Redesigning an antibody against YbxF

The target is the RNA-binding protein YbxF from Geobacillus stearothermophilus: MSYEKVLQAGKIVIGTKQTIRALKEGEATEVIVAEDADLPIIEKVTAAANEANVPVTKVDSMKKLGKACKIQVGAAAVAILR

The starting binder is an antibody Fv: VH: QVQLQESGPGLVKPSETLSLTCTVSGFSVSNGDWHWVRQAPGKGLEWLGVIFSSGSTFYNTPFTSRLTISVDTSKNQFSLKLSSVTAADTAVYYCARLSDLTFDHWGQGTLVTVSS VL: EIVLTQSPDFQSVTPKEKVTITCRASQSVESYLHWYQQKPDQSPKLLIKHASTLESGIPSRFSGSGSGTDFTLTINSLEAEDAATYYCQQSLRLPLTFGQGTKLEIK

The two are predicted to dock like this:
């Protein structure tokens, strides 16, 4: 059901750089990260979310996460915005 | 200075649960990514899983149904439980910290033998 | 899963010789490849991080090179204390994986 959070979200940003920026700017309420993404990406996103006290939800596939965001490529990280 | 120390029973009966604790000193367990690695006698290193500072976990494929890694922040510890053990689970178990994508600190290791 | 294959499995070497150990990854790990030394009855010790960066406190006779799929650990002038098993390890992708190890012994 973790992909459902993305499908039902009103505002999102897609991608590692955009997710980290949203976390640093206090705009993110939740972050979704794919378990099959590269570890340096997972660690960077997780660290930024921890600093911002924002919960991280893991999902099993970049491909499925990209599909939930309605894009034609995989997504490693997505932030749900306020 | 960061130090890791494994503790737990050295002998576990087949079909029971192997349970180990890693005590962390010199660093807050809530700020690190904590791993378990094992080494069967005479064999190489096998990565078991991680608990991230966020609380998210990832377990190596053969262990997804049997492995639990958890953190106890009040005791500054993280732990491993491996259910339904067999003789194949006999190994030295290491706790380790991943920092800057490397294992820069390891515990001393503890031998766990699975035997009747 | 990324498989790391080391070569050789075992090598008996003479002090002062140059030793080369290789690690080949089944797919690119970029530069996220690290080397560890393990002596009998001890935990592994980090030697080289990110393919080529020497960890603090490690003698300069150790060096690492490579990127992508092919990596090399070099001990430029072997010392008796270097008898150990050496492991490569990748941290690009979960699950993390180690090479099978290369055991060095002194002749």
């Amino acid at each position: 059901m973790s992909y459902e959070k993305v499908l039902q979200a009103g505002k999102i940003v897609i991608g590692t750089k955009q997710t980290i920026r949203a976390l640093k700017e206090g705009e993110a309420t939740e972050v979704i990260v794919a378990e099959d993404a590269d570890l340096p990406i997972i660690e960077k996103v997780t660290a930024a979310a921890n600093e911002a006290n924002v919960p991280v939800t893991k999902v099993d596939s970049m491909k499925k996460l990209g599909k939930a965001c309605k894009i034609q490529v995989g997504a490693a990280a997505v932030a749900i915005l306020r | 200075q960061v130090q890791l120390q494994e503790s737990g029973p050295g002998l576990v009966k087949p079909s029971e649960t192997l349970s180990l604790t890693c005590t962390v000193s010199g660093f807050s367990v809530s700020n690190g990514d904590w791993h378990w690695v094992r080494q069967a006698p005479g064999k190489g290193l096998e990565w078991l899983g991680v608990i991230f500072s966020s609380g998210s976990t990832f377990y190596n494929t053969p262990f997804t149904s049997r492995l639990t890694i958890s953190v106890d922040t009040s005791k500054n510890q993280f732990s491993l439980k491996l259910s339904s053990v067999t003789a194949a689970d006999t190994a030295v178990y290491y706790c380790a910290r991943l920092s800057d994508l490397t294992f820069d600190h390891w515990g001393q290791g503890t031998l766990v033998t699975v035997s009747s | 899963e990324i498989v790391l294959t080391q070569s050789p499995d075992f090598q008996s070497v003479t002090p002062k010789e140059k030793v080369t150990i290789t690690c080949r990854a089944s797919q690119s790990v970029e530069s996220y490849l690290h080397w560890y030394q393990q002596k009998p009855d001890q935990s592994p010790k980090l030697l080289i991080k990110h393919a080529s960066t020497l960890e603090s406190g490690i003698p300069s006779r150790f060096s690492g090179s490579g990127s992508g799929t092919d990596f090399t650990l070099t001990i430029n002038s072997l010392e008796a204390e270097d008898a150990a098993t050496y492991y490569c390890q990748q941290s690009l992708r979960l699950p993390l994986t180690f090479g099978q190890g290369t055991k060095l012994e002194i002749k």

Antibody residues carry H: or L: for heavy or light chain and are numbered sequentially along each; unprefixed residues belong to the target. The site spans a loop (E35, D36, A37, D38), helical residues (L39, P40, I42, E43, T46, N50) and strand residues (V33, V56, K58). All structures and binding outcomes here are computed, not measured. Each candidate is made from and compared with the best design so far, called the template.

The first candidate is L:S91W, at a CDR-L3 serine that grazes L39 and P40. It ranks far lower. No reliable pose emerges, perhaps because tryptophan needs more room than this spot offers.

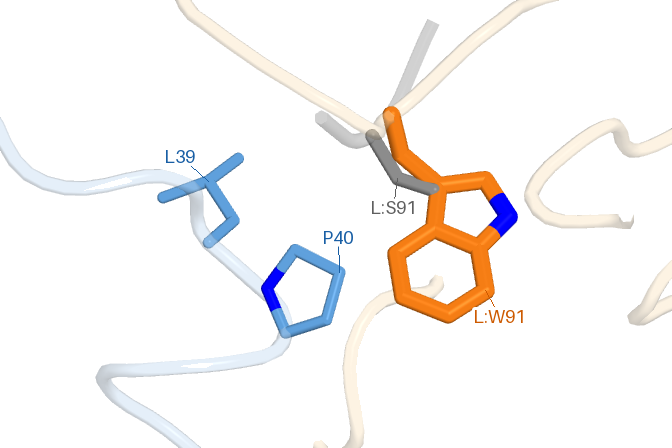
L:S91W beside L39 and P40, with the old side chain gray, the new one orange and target residues blue. Only one of the repeated predictions is pictured each time, with dashes for its possible hydrogen bonds; the discussion ignores those that don't recur across predictions.

L:S91Q gives the same serine a slimmer, polar replacement. The calculation strongly disfavors it. The pose is again uncertain, suggesting that the position needs something small.

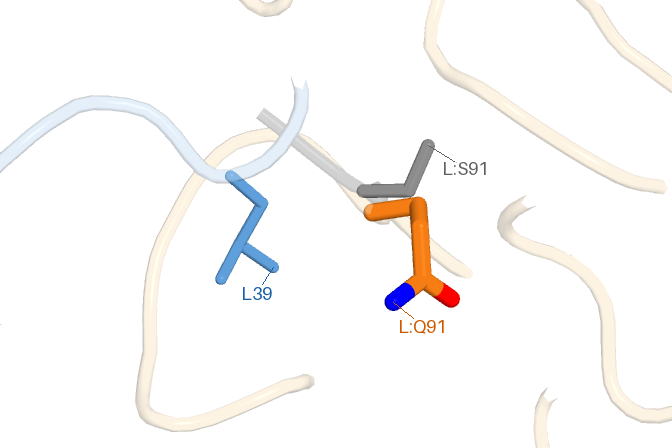
L:S91Q beside L39.

L:L96Q changes a leucine resting against L39. This is a far poorer predicted binder, with no dependable pose. A polar amide is probably ill suited to that hydrophobic contact.

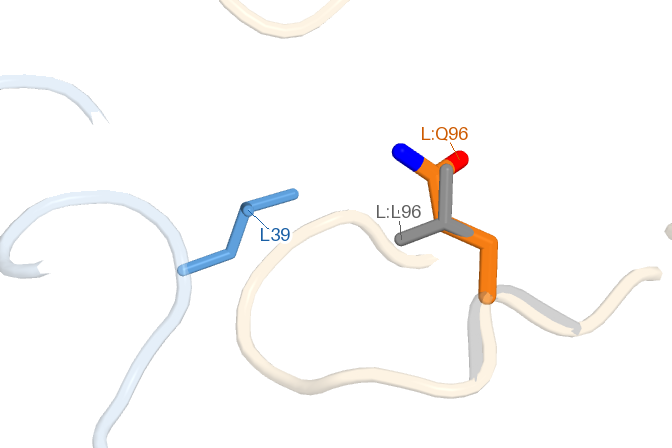
L:L96Q near L39, with the variant overlaid on the template's pose.

H:F58W + L:Y32F alters two aromatics, which lie against E35 and P40 respectively. The pair ranks about level, so the template stays. Both new rings keep those contacts, and the tyrosine hydroxyl appears dispensable.

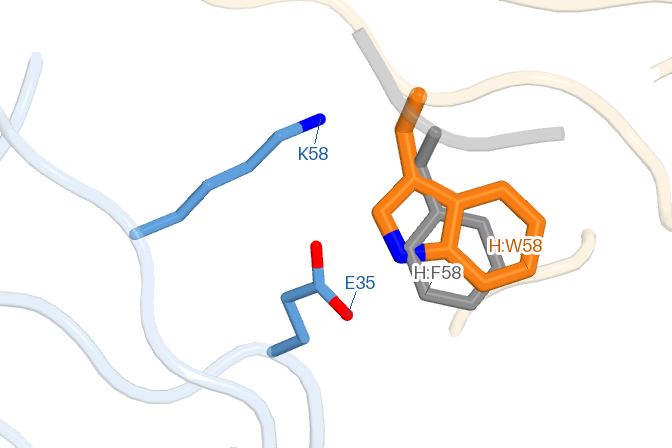
H:F58W with E35 and K58.

H:L101F + L:E30R changes a CDR-H3 leucine touching L39, P40 and E43, and a CDR-L1 glutamate close to the similarly charged D38. It is predicted to strengthen binding and becomes the template. The phenylalanine covers L39 and P40 while the arginine just reaches D38, though packing is lost between H:S54 and V56 and between L:L96 and L39. Relief of charge repulsion is a plausible reason, but either change could contribute.

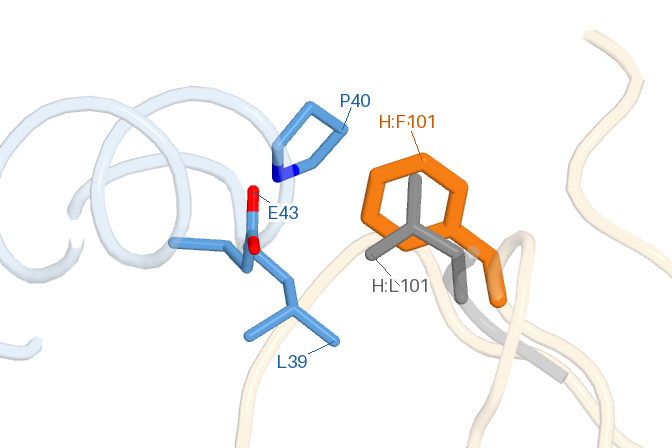
H:L101F with L39, P40 and E43.

Next is H:S54N + L:L92I. The CDR-H2 serine skims T46 and N50; the leucine sits against D38 and P40 and shares a backbone hydrogen bond with L39. The candidate ranks far lower and cannot be placed with confidence. Isoleucine's branching near the backbone might disturb that bond, although the asparagine could also be responsible.

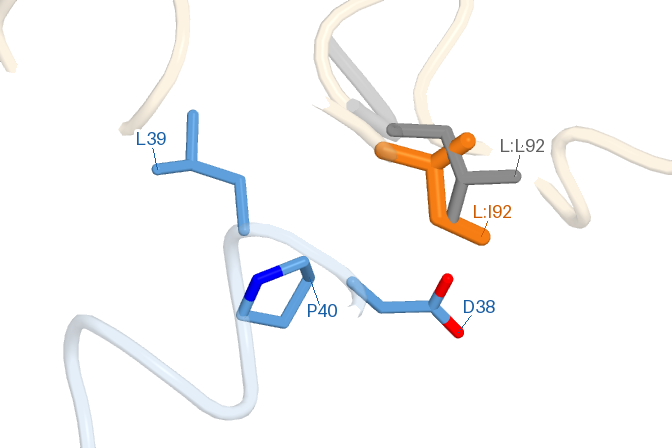
L:L92I with D38, L39 and P40.

H:S53T adds a methyl group to a serine in faint contact with N50. Predicted binding is essentially unchanged, and the template stands. Threonine remains at the fringe of N50, and a new contact between H:F52 and E43 brings no evident benefit.

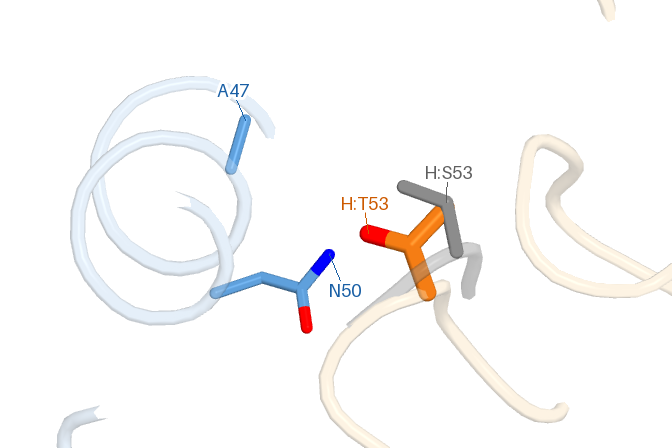
H:S53T near A47 and N50.

H:S56T makes the same substitution at a CDR-H2 serine that brushes V56. It ranks far higher and is carried forward. The threonine itself only grazes T46 and V56, but H:F58 now settles against I42 and K58. The branched side chain may steady the loop in a shape that seats this nearby ring better.

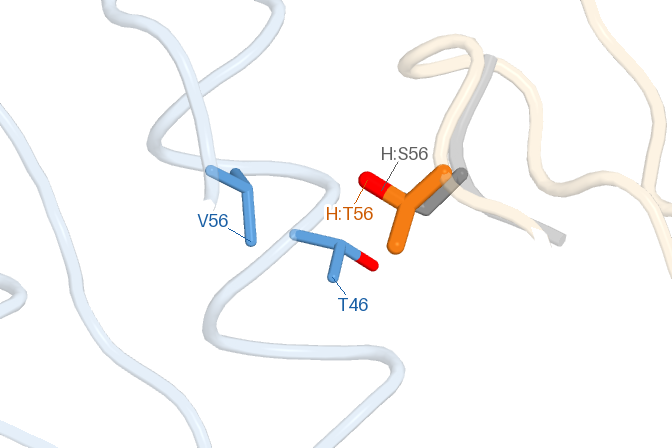
H:S56T near T46 and V56.

L:Y32I replaces the CDR-L1 ring lying on P40 with an aliphatic group. The calculation has no real preference, so the tyrosine stays. Isoleucine scarcely reaches P40, while H:F52 gains contact with T46, possibly offsetting the loss.

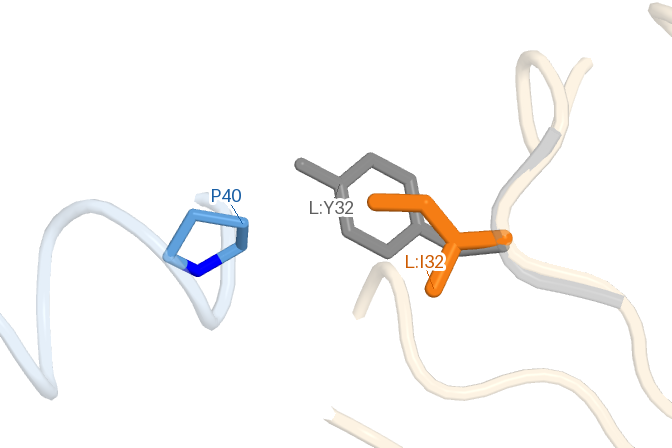
L:Y32I beside P40.

H:F101L + L:R93W restores leucine at the position covering L39 and P40 and replaces an arginine salt-bridged to D38. This is predicted to weaken binding greatly. Leucine keeps both contacts and tryptophan lies against A37 and D38, but the salt bridge is gone. CDR-H2 contacts also rearrange, with H:F58 leaving I42 and K58. Either loss could be costly.

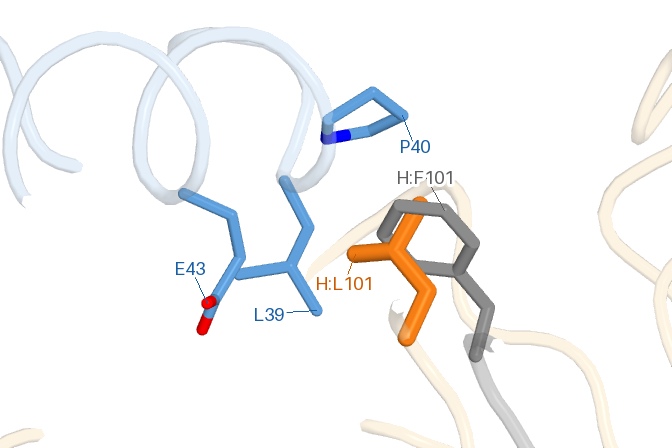
H:F101L, from the paired change, with L39, P40 and E43.

H:F101L alone changes just the ring over L39 and P40. It ranks about the same and is not kept. Leucine holds both contacts, while N50 trades H:S54 for H:S53 and a backbone hydrogen bond with H:S30. This points to L:R93W as the cause of the previous drop. It also hints that L:E30R drove the earlier gain, though the template has since changed.

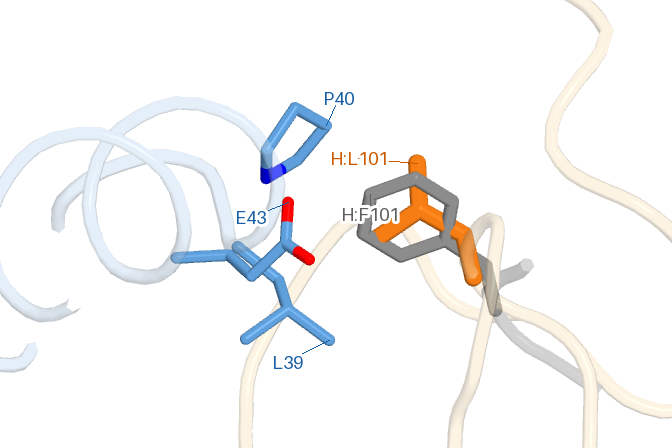
H:F101L alone, with L39, P40 and E43.

H:S53Q lengthens the serine at the edge of N50. It is neither a better nor a poorer predicted binder, and is set aside. Glutamine makes the same marginal contact, so this position seems to contribute little.

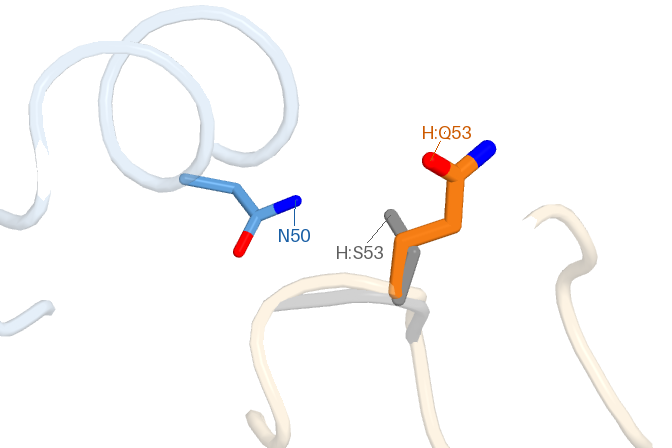
H:S53Q near N50.

H:F52I + L:Y32S removes two rings, the first against L39 and I42, the second against P40. The pair is heavily disfavored by the calculation. Isoleucine meets T46 instead, and serine has no consistent partner. Uncovering the hydrophobic patch is the likely cost, though the share due to each change is unknown.

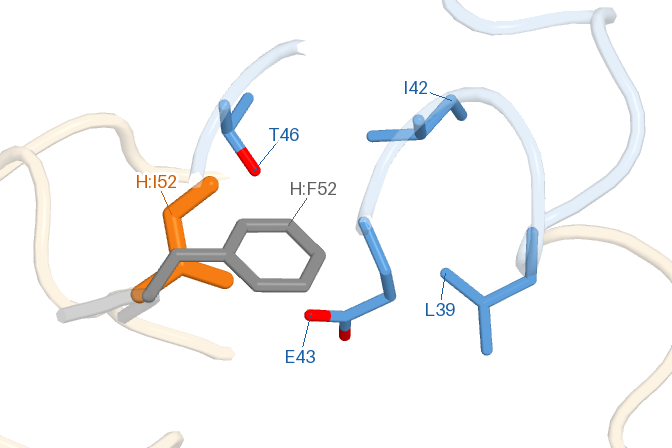
H:F52I with L39, I42, E43 and T46.

L:L96Y enlarges a leucine that now only brushes L39. It ranks far lower, with no trustworthy pose. Taken with the glutamine result, this suggests a snug, nonpolar space that matters even when direct contact with the target is slight.

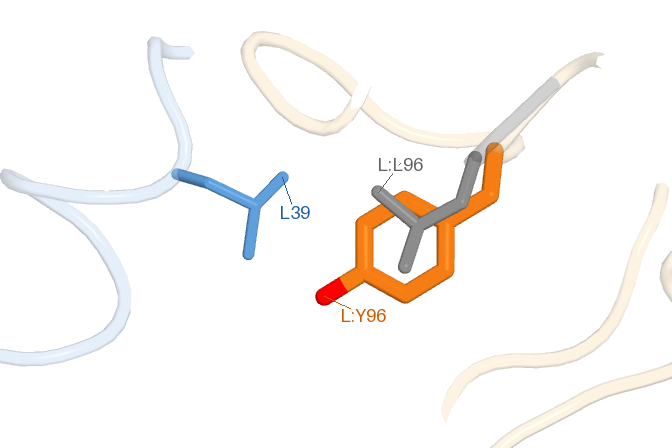
L:L96Y beside L39.

L:L94I swaps another leucine touching L39 for its isomer. Predicted binding holds steady, and the template is retained. Isoleucine keeps the contact, presumably because its size and hydrophobicity are so similar.

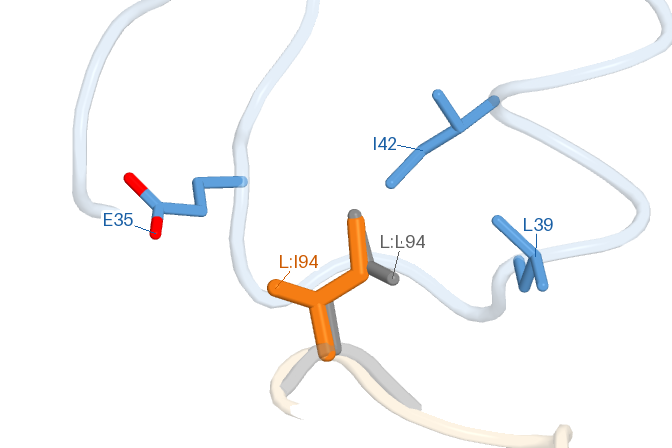
L:L94I with E35, L39 and I42.

H:S54G removes a side chain that now rests on T46 and N50. The result is a better predicted binder and the new template. Glycine keeps just a light touch on N50, so the contacts do not explain the gain. Its backbone freedom may let CDR-H2 turn with less strain.

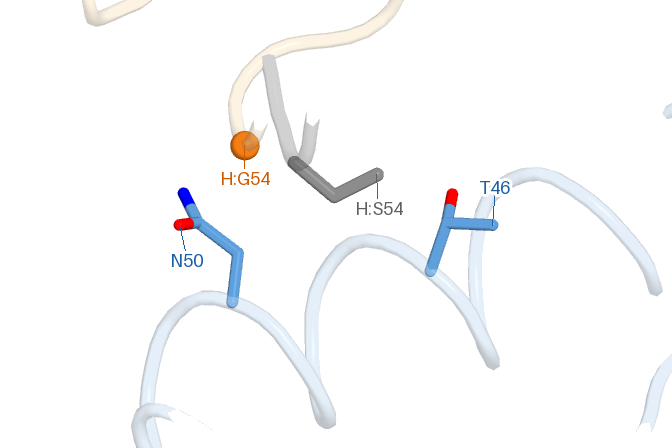
H:S54G near T46 and N50.

H:G54N + L:L92Y changes that glycine beside N50, along with the leucine that touches D38 and hydrogen-bonds to the L39 backbone. It ranks far lower and yields no reliable pose. Asparagine could hinder the turn, or tyrosine could crowd the backbone bond. Both candidates that alter L:L92 also carry this asparagine, so the effects cannot be separated.

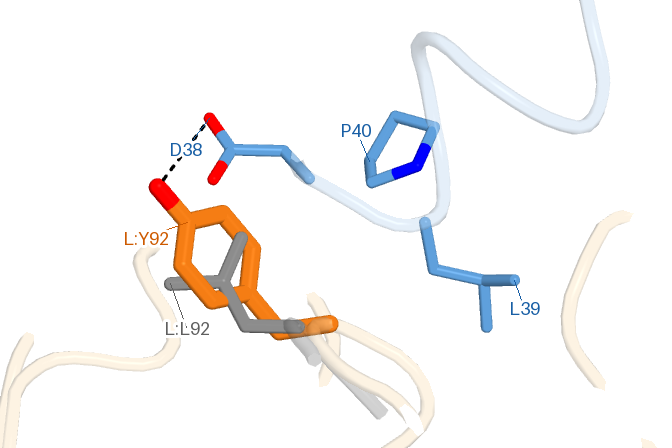
L:L92Y with D38, L39 and P40.

H:T56G + H:F58K replaces the threonine grazing T46 and V56 and the ring spanning E35, I42 and K58. A large weakening of binding is predicted. Lysine forms a salt bridge with E35, but glycine loses touch with the target and the pose shifts. Although L:L92 gains contact with P40, H:F52 leaves L39 and I42, and H:T57 loses its backbone hydrogen bond to K58. The new charge pair apparently cannot repay the loss of a well-seated loop.

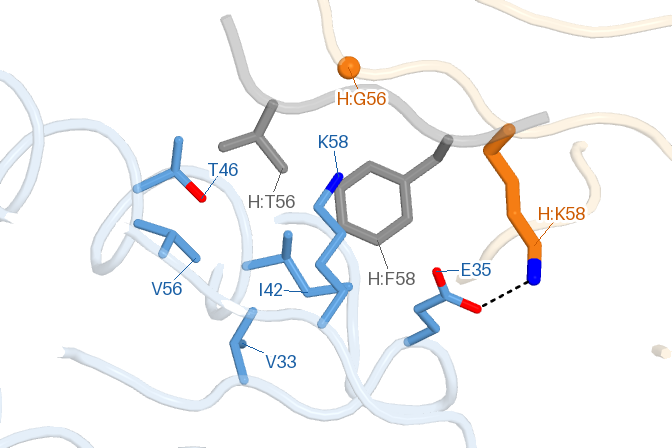
H:T56G + H:F58K with V33, E35, I42, T46, V56 and K58.

The best design overall carries H:S54G + H:S56T + H:L101F + L:E30R. It ranks far higher than the start, and its interface is confidently predicted, with both L:R30 and L:R93 forming salt bridges to D38.

Its sequence is: VH: QVQLQESGPGLVKPSETLSLTCTVSGFSVSNGDWHWVRQAPGKGLEWLGVIFSGGTTFYNTPFTSRLTISVDTSKNQFSLKLSSVTAADTAVYYCARLSDFTFDHWGQGTLVTVSS VL: EIVLTQSPDFQSVTPKEKVTITCRASQSVRSYLHWYQQKPDQSPKLLIKHASTLESGIPSRFSGSGSGTDFTLTINSLEAEDAATYYCQQSLRLPLTFGQGTKLEIK

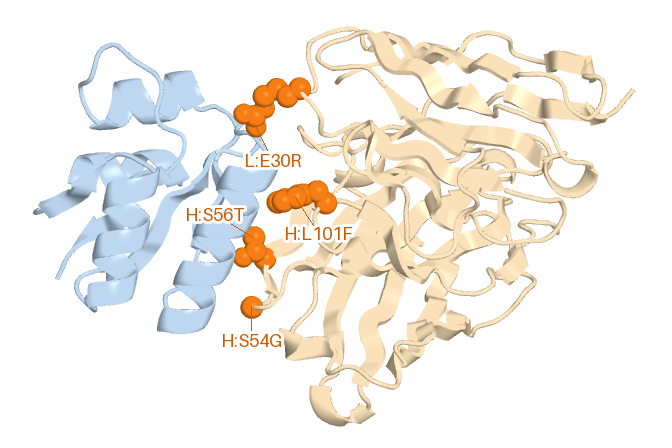
The final complex, with the target pale blue, the binder pale orange and side chains that differ from the start as orange spheres.

The predictions favor a binder that covers L39, P40 and I42 with hydrophobic side chains: phenylalanine at H:52, phenylalanine or leucine at H:101, leucine or isoleucine at L:94, and a ring or isoleucine at L:32. Beside that patch, they favor arginines at L:30 and L:93 facing D38. Backbone hydrogen bonds from L:L92 to L39 and from H:T57 to K58 anchor the modelled pose. CDR-H2 does best with glycine at H:54, threonine at H:56 and an aromatic at H:58, while H:53 tolerates other polar residues.

The calculations argue against enlarging L:S91, putting polar or bulky residues at L:96, and giving up the L:R93 salt bridge. Paired changes that strip rings from the interface, or that combine asparagine at H:54 with a replacement for L:L92, are also disfavored.